# Mutating a nanobody against an IclR-type helix-turn-helix domain

The starting design is a 124-residue nanobody set against a largely helical surface of an HTH iclR-type domain-containing protein from Bacillota. All structures here are computed, and each outcome reflects how a model rates the predicted interface, with nothing measured in the lab.

Target sequence: MRMQTLSASSIRYLITMHSLSGERGMRCVDIARALHVTKPSVYRMMEALSDKALVQKEKYGMVFLTENGRELAVRYSAYYEIIFRFLCREFALPPEDAGNAVFALLAGISDERIGSMCEIMRDMS

Starting nanobody: QVQLQESGGGLEQAGDSLRLSCAASGLTDSILNMGWFRQAPGKEREFVAYINLMLGIIYYTNSVKGRFTISRDNAKNTVYLQMNSLKPEDTAVYYCARGRGLSGVIREENYEYWGQGTQVTVSS

Structure prediction before any mutation:
């Protein structure tokens, strides 16, 4: 399967949904509160992610990560942690700047390249 | 070794406010993902609030939304739980905990370090 380029915002949603997932999925209102965005913005993002088969919408405003969505969210979460810690530790970036930089990297570079970078960063630790 | 120490518990009346603190030591990469849990007598420990500065996420269990605020002070490696409009059902031992990673943060098994707890008692 060819990996689609995801926006930084999409990746942030996936990581956040994975982080807060329970057995019952998540309500769109809970996602909106966690990310400090509006409910219409969440609905639009859920539609976009559903079109990519990464989330599944259910009744009563519930959403779930699909198996593919969960696999991406787990992978991006691991990359995020490695890169974030590296930037804060080695370059003394403030957390907000480090976070912005990580999302830019995840959105701008292929998944294979990010994986290779993370291997190098982990070895330098 | 990583150690977490809660403080600020006490006896309050319904409607009062109280601020809990969780001081972390032994961490070099700061307290990036922290949760508060509570356990009332005879009940299972339950999730209260979560803060993650890597992602900029703050999340609360439904029963405390609008009343409790979690925050942190990086310089002091301390996480706070501001508890306003206290109710008798908030009576519990409150624990802070450090998450292992970014997954499943409402589930206590995903937390690797725990404080000893601080008692909060709210009378009617």
């Amino acid at each position: 399967m060819r990996m689609q380029t995801l926006s930084a915002s999409s990746i942030r949603y996936l990581i956040t949904m994975h982080s807060l997932s329970g057995e019952r999925g998540m309500r769109c209102v809970d996602i909106a509160r966690a990310l400090h965005v509006t409910k219409p913005s969440v609905y639009r993002m859920m539609e976009a992610l559903s079109d990519k088969a990464l989330v599944q919408k259910e009744k009563y405003g519930m959403v779930f990560l699909t198996e593919n969505g969960r696999e991406l969210a787990v992978r991006y979460s691991a990359y995020y942690e490695i890169i974030f810690r590296f930037l804060c530790r080695e370059f003394a970036l403030p957390p907000e700047d480090a976070g912005n930089a990580v999302f830019a990297l995840l959105a701008g570079i292929s998944d294979e390249r990010i994986g290779s970078m993370c291997e190098i960063m982990r070895d330098m630790s | 070794q990583v150690q977490l120490q809660e403080s600020g518990g006490g006896l309050e009346q319904a409607g009062d406010s109280l601020r809990l603190s969780c001081a972390a030591s032994g961490l070099t990469d700061s307290i990036l993902n922290m949760g508060w849990f509570r356990q009332a007598p005879g009940k299972e420990r339950e999730f209260v609030a979560y803060i993650n500065l890597m992602l900029g996420i703050i999340y609360y269990t439904n029963s405390v939304k609008g009343r409790f605020t979690i925050s942190r002070d990086n310089a002091k490696n301390t996480v706070y739980l501001q508890m306003n409009s206290l109710k008798p059902e908030d009576t519990a031992v409150y624990y802070c905990a450090r998450g292992r990673g970014l997954s499943g943060v409402i589930r206590e098994e995903n937390y690797e370090y725990w404080g000893q707890g601080t008692q909060v008692t709210v009378s009617s």

Residues are numbered sequentially along each chain, without an antibody numbering scheme.

In CDR1, the nanobody's D29 forms a salt bridge with target R85, and L32 rests on target F84. In CDR2, M54 and L55 sit around target Y80, while I57 and Y59 reach target T16, L20 and D30. Framework K65 pairs with target D30. CDR3 runs past target H18 and S19, where its G104 and V105 hydrogen-bond backbone to backbone with S19.

Each round mutates the current lead, the highest-ranked design up to that point.

## Round 1: D29P + L55F

Q: What happens with D29P in CDR1 and L55F in CDR2?

A: The design ranks far lower, and the model cannot place it confidently. Proline gives up the charge that pairs with target R85, and phenylalanine may be too bulky for leucine's spot against target I15 and Y80. Either could be responsible.

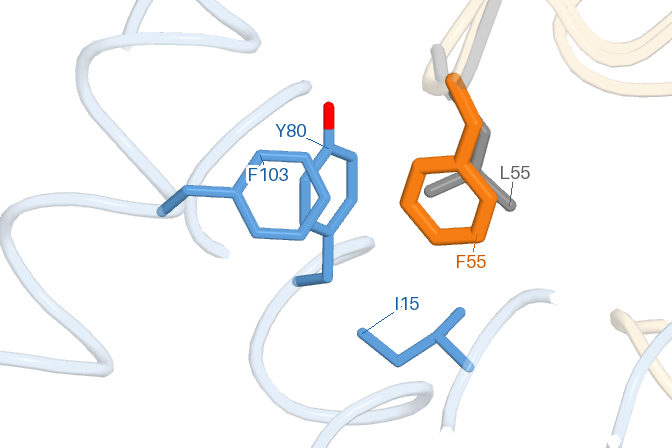
L55F with target I15, Y80 and F103, showing the old side chain in gray, the new one in orange and target residues in blue. The close-ups each come from a single predicted structure, whose polar contacts are dashed; the text counts only contacts that most of the models share.

## Round 2: L53I + R98G

Q: How do L53I in CDR2 and R98G in CDR3 fare?

A: They rank lower. Leucine 53 grazes target F84 and P95, and isoleucine grazes only P95. Glycine 98 removes a positive charge near target R85, which looks helpful on paper, and the nanobody's R100 gains a backbone hydrogen bond to R85. However, D29 loses its salt bridge to that residue, which may outweigh the gains.

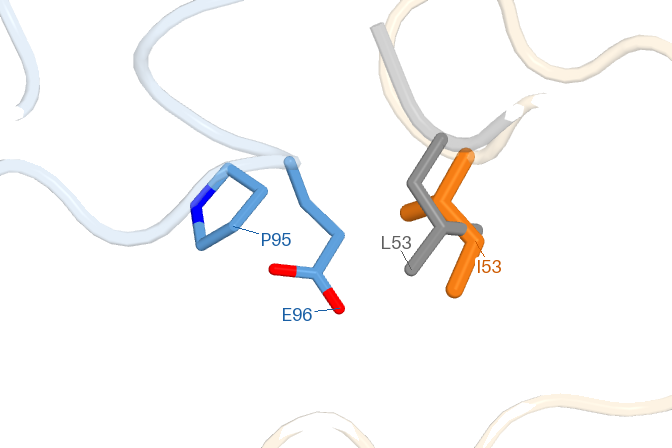
L53I beside target P95 and E96.

## Round 3: M54Q + V105Q

Q: What does glutamine do at two positions, in M54Q + V105Q?

A: The pair ranks far lower, with no reliable pose. In the current lead, M54 lies against target Y80, E81 and F84, and V105 against target S19. Both mutations put a polar amide in place of a nonpolar side chain, which could be costly where water is shut out.

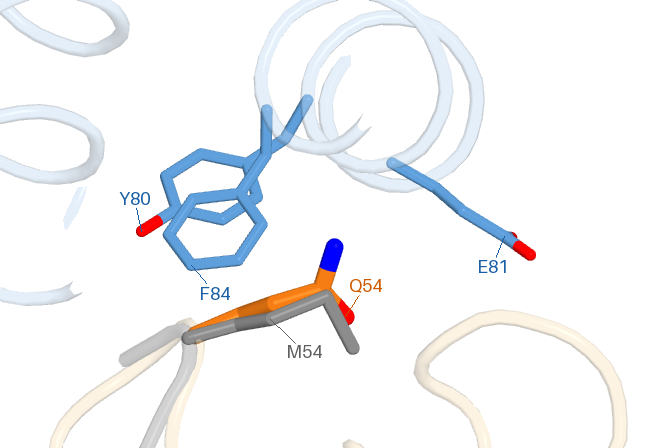
M54Q with target Y80, E81 and F84.

## Round 4: R100K + G101S

Q: What comes of R100K + G101S in CDR3?

A: This design ranks higher and becomes the current lead. Lysine 100 brushes target E81, whereas arginine had no steady partner, and position 101 brushes E81 both before and after. The nanobody's V105 even stops packing against target S19. These contacts do little to explain the gain.

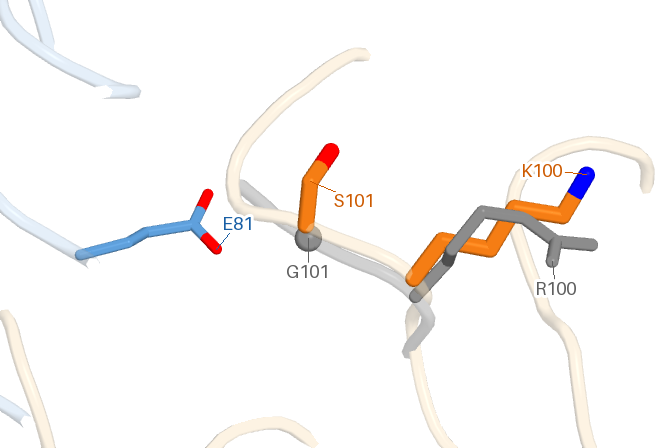
R100K and G101S near target E81.

## Round 5: L32Y + S101R

Q: How does the design respond to L32Y in CDR1 and S101R in CDR3?

A: It ranks far lower, and its placement becomes uncertain. L32 only skims target F84 and R85, and S101 skims target E81. Arginine might seem a natural partner for that glutamate, but both replacements are larger and may crowd this edge of the interface.

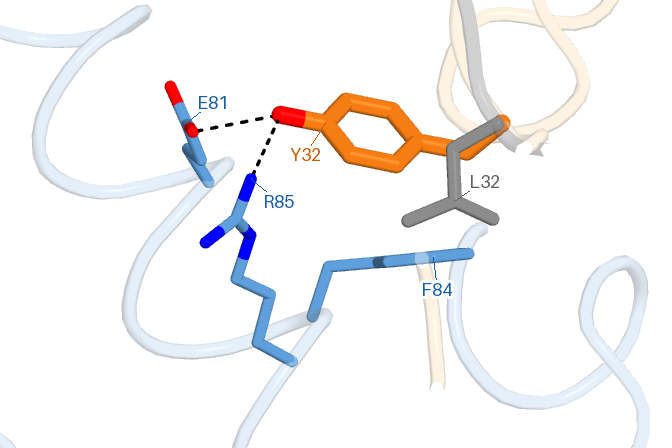
L32Y with target E81, F84 and R85.

## Round 6: G104L + I106L

Q: Where does G104L + I106L leave CDR3?

A: The design ranks higher, and both leucines carry forward. Glycine 104 offered a backbone hydrogen bond to target S19. Leucine keeps it, bonds to the backbone of target H18 as well, and packs against that histidine. At 106, leucine settles onto target L20, which isoleucine hardly reached. Backbone pairing flanked by nonpolar packing plausibly holds the loop in place, though the credit cannot be split.

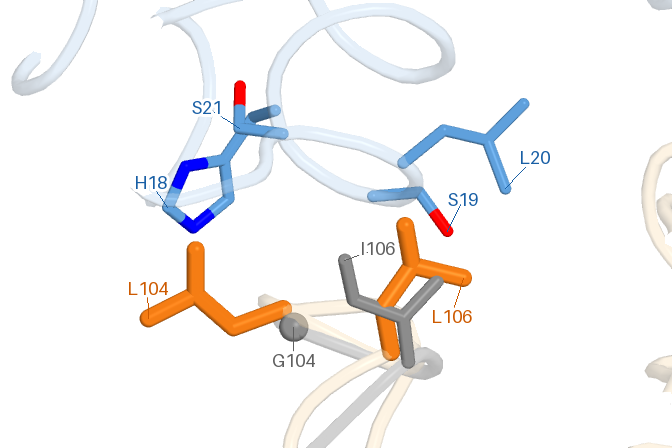
G104L and I106L along target H18, S19, L20 and S21.

## Round 7: S103Y + L104I

Q: What is the effect of S103Y + L104I, side by side in CDR3?

A: The result ranks far lower. Tyrosine 103 packs on target H18 and V74 but lacks serine's hydrogen bond to H18. Isoleucine 104 lies against target G22, without leucine's backbone bonds to H18 and S19. The nanobody's L102 also loses its backbone bond to target E81, suggesting that the loop has slipped.

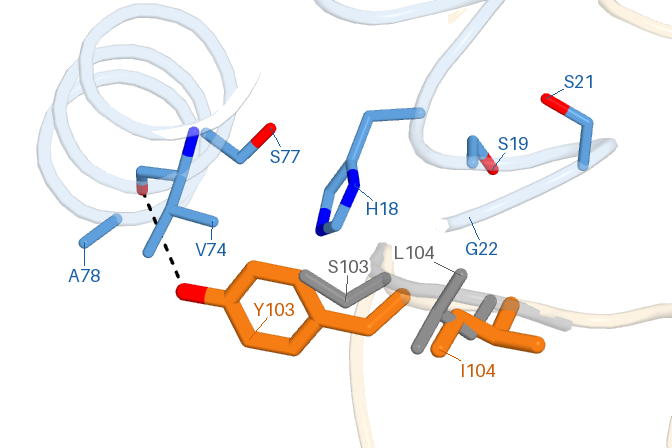
S103Y and L104I with target residues including H18, S19, G22 and V74.

## Round 8: L55V + G56R

Q: How does CDR2 take L55V + G56R?

A: This pair ranks lower. Valine 55 keeps target Y80 and gains a backbone hydrogen bond to target R12, but loses leucine's packing on I15. Where glycine made only glancing contact, arginine 56 forms a salt bridge with target E96 while sitting near the positive R12. Repulsion and lost packing may cancel the new bonds.

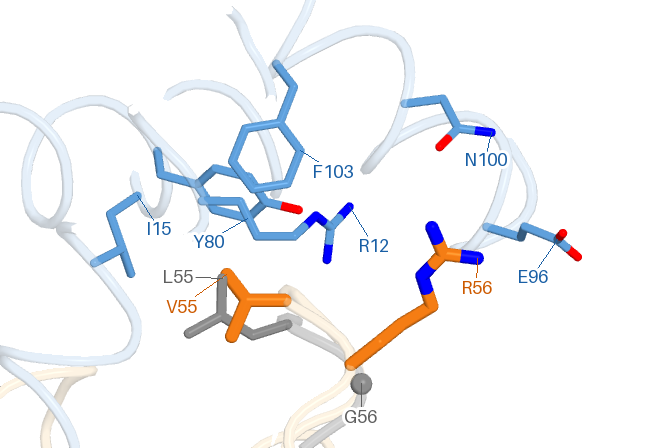
L55V and G56R with target residues including R12, I15, Y80 and E96.

## Round 9: I31L + S101G

Q: What about I31L in CDR1 with S101G in CDR3?

A: The ranking is essentially unchanged, so the current lead stays. Neither residue at 31 has a steady target contact, and glycine 101 brushes target E81 as serine does. This hints that R100K mattered more than G101S in round 4, although I31L clouds the comparison.

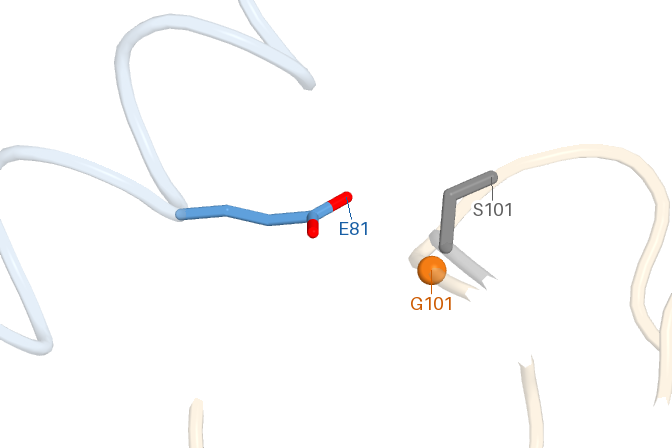
S101G near target E81.

## Round 10: L104G + L106A

Q: What follows from the smaller side chains of L104G + L106A?

A: A far lower rank. Glycine 104 only grazes target H18, S19 and S21, without leucine's backbone bonds, and alanine 106 no longer reaches target L20. The nanobody's S103 also loses its hydrogen bond to H18. The leucines appear to support the polar contacts around them.

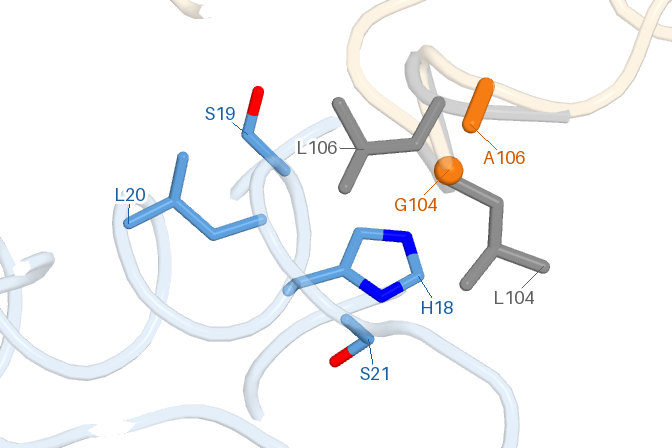
L104G and L106A along target H18, S19, L20 and S21.

## Round 11: I57Y + L104V

Q: How does I57Y in CDR2 combine with L104V in CDR3?

A: The combination ranks far lower. Position 57 trades target T16 and L20 for A34. Valine 104 rests on target S21, losing the backbone pairing with H18 and S19. The nanobody's S103 loses its bond to H18 and L106 comes off L20, so both loops loosen their hold on this patch.

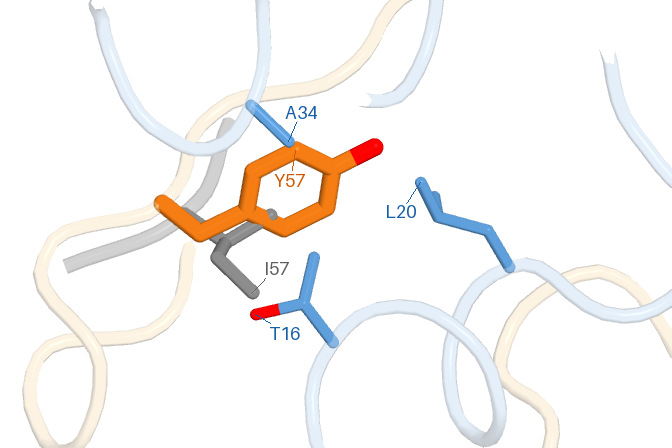
I57Y with target T16, L20 and A34.

## Round 12: L53I + L104I

Q: What do the two isomer swaps in L53I + L104I do?

A: They rank lower. Isoleucine 53 packs on target P95, which leucine only grazed. Isoleucine 104 keeps the backbone bond to target S19 but leaves H18 for G22. Isoleucine and valine both branch close to the backbone, which may explain why neither reproduces leucine's fit against H18.

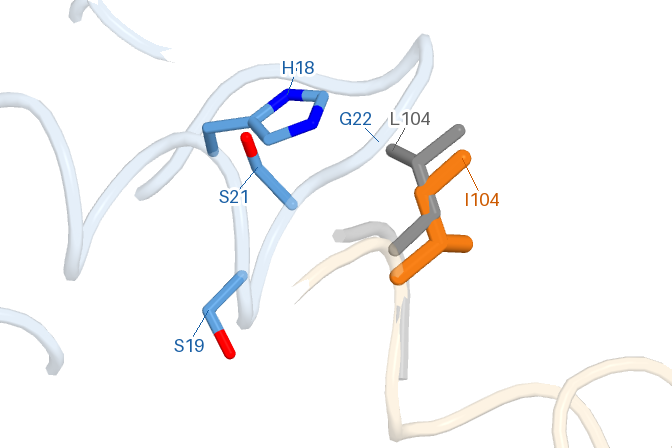
L104I with target H18, S19, S21 and G22.

## Round 13: M54N + V105H

Q: How does the nanobody fare with M54N + V105H?

A: It ranks far lower and yields no trustworthy pose. Asparagine is shorter and more polar than the methionine lying on target E81 and F84. Histidine is bulkier and more polar than the valine paired with the backbone of target S19. As in round 3, the two positions change together, so their effects cannot be separated.

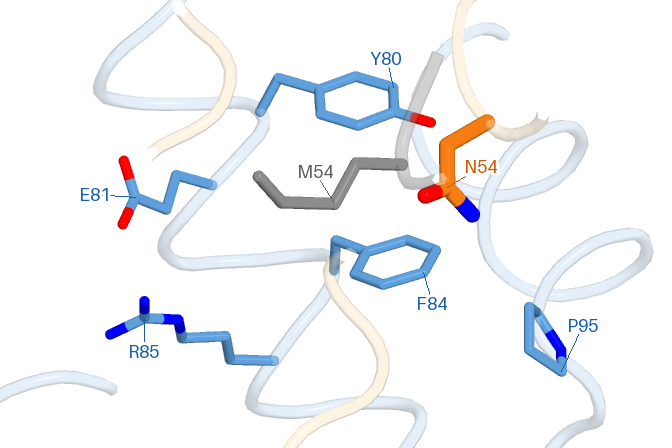
M54N with target residues including Y80, E81 and F84.

## Round 14: Y59F + L102M

Q: What results from Y59F in CDR2 and L102M in CDR3?

A: The design ranks higher and takes over as the current lead. Phenylalanine 59 keeps tyrosine's contacts with target L20 and D30 and adds M26. Methionine 102 keeps leucine's backbone bonds to target S19 and E81 and its packing on Y80 and E81, while also reaching I15 and S77. Its flexible chain may fill this space between helices better. Framework N62 also gains a hydrogen bond to target R27.

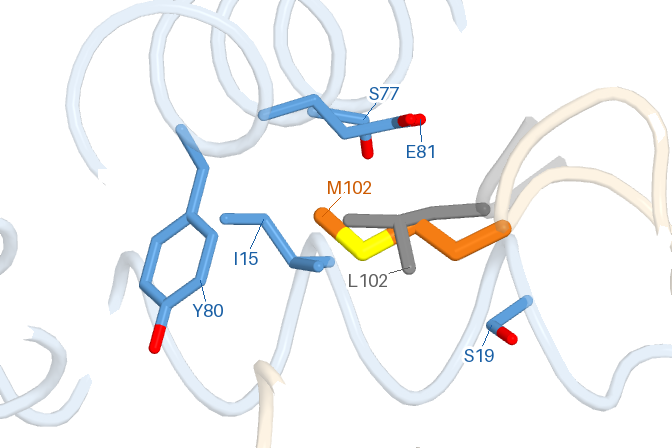
L102M among target I15, S19, S77, Y80 and E81.

## Round 15: F59W + V105F

Q: What happens with the larger aromatic residues of F59W + V105F?

A: The rank falls a long way. Tryptophan 59 leaves target M26 and adds R33 and A34. Phenylalanine 105 packs on target S19 and L20 but loses valine's backbone bond to S19. The nanobody's I57 comes off L20 and N62 releases target R27, so the extra bulk seems to displace existing contacts.

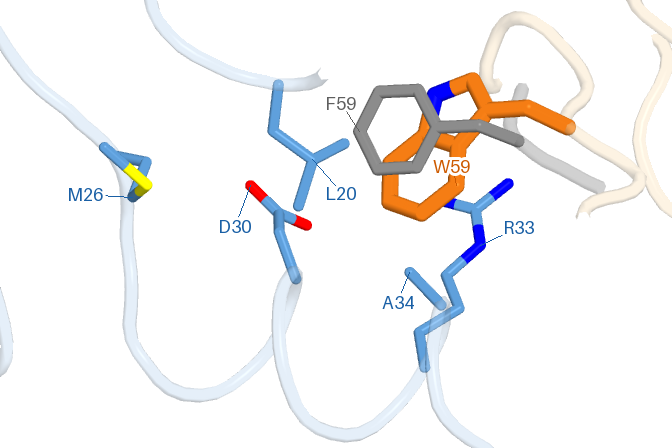
F59W with target L20, M26, D30, R33 and A34.

## Round 16: L32I + V105L

Q: How do L32I in CDR1 and V105L in CDR3 compare with the current lead?

A: They rank far lower. Locally little changes: position 32 loses a faint touch on target F84, and 105 keeps its backbone bond to target S19. Elsewhere, the nanobody's K65 loses its salt bridge to D30, M102 loses its backbone bond to E81, and I57 moves from L20 to T16. Even conservative swaps may shift the whole pose.

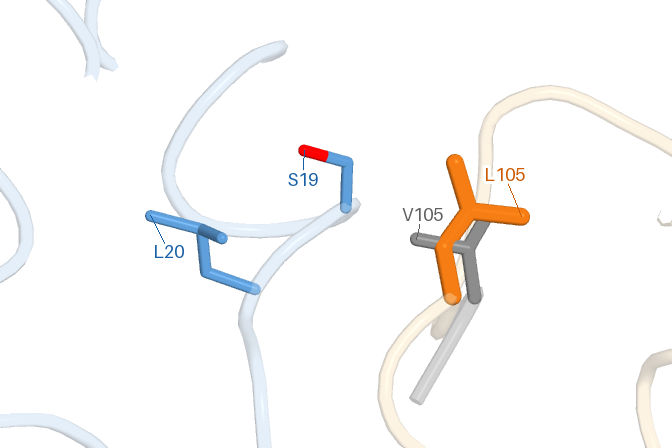
V105L beside target S19 and L20.

## Round 17: L106F + R107S

Q: What does L106F + R107S do in CDR3?

A: It ranks far lower. Phenylalanine 106 packs on target L20 as leucine does, while serine 107 drops arginine's light contact with target G22 and E23. The nanobody's I57 again moves from L20 to T16. Crowding around L20 is possible, but the contacts do not fully explain so large a fall.

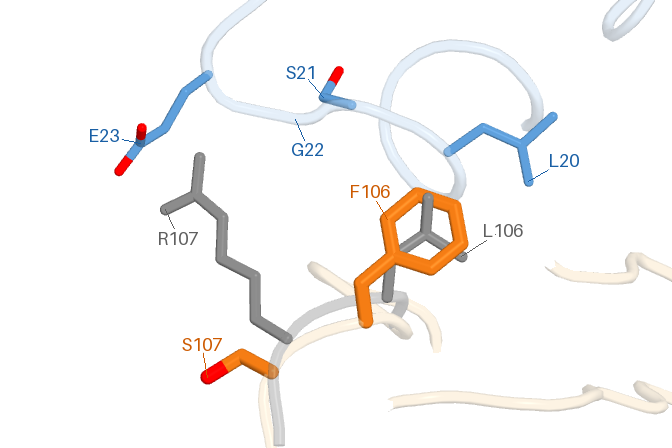
L106F and R107S with target L20, S21, G22 and E23.

## The final design

The best design comes from round 14 and carries Y59F + R100K + G101S + L102M + G104L + I106L. It ranks far higher than the start, and its predicted interface is confident.

Final nanobody: QVQLQESGGGLEQAGDSLRLSCAASGLTDSILNMGWFRQAPGKEREFVAYINLMLGIIFYTNSVKGRFTISRDNAKNTVYLQMNSLKPEDTAVYYCARGKSMSLVLREENYEYWGQGTQVTVSS

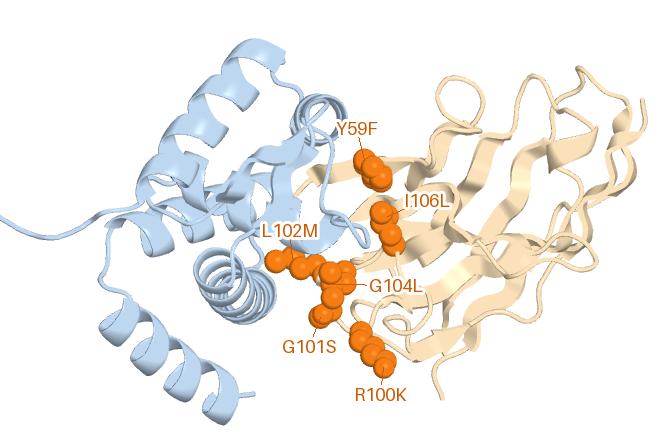
The final complex, with the target in pale blue, the nanobody in pale orange and the mutated side chains as orange spheres.

## What this target wants

The predictions favor a CDR3 that pairs with the backbone of target H18 and S19. That means methionine at nanobody position 102 reaching between helices, a small hydrogen-bonding serine at 103, leucine at 104 and a compact valine at 105.

They also favor closely fitted nonpolar side chains on two patches. Target L20 is surrounded by the nanobody's Y50, I57, F59 and L106, while target I15, Y80 and F84 are covered by M54, L55 and M102. At the edges, nanobody D29 and K65 supply opposite charges for target R85 and D30, and N62 bonds to target R27.

The predictions disfavor polar residues at 54, isoleucine or valine at 104, larger residues at 105, and shrinking 104 and 106 together. Added aromatic bulk also tends to accompany a lower rank. Because every mutation comes paired with another, these preferences are inferences, but the broad pattern is that added packing helps when the backbone pairing and neighboring contacts stay intact.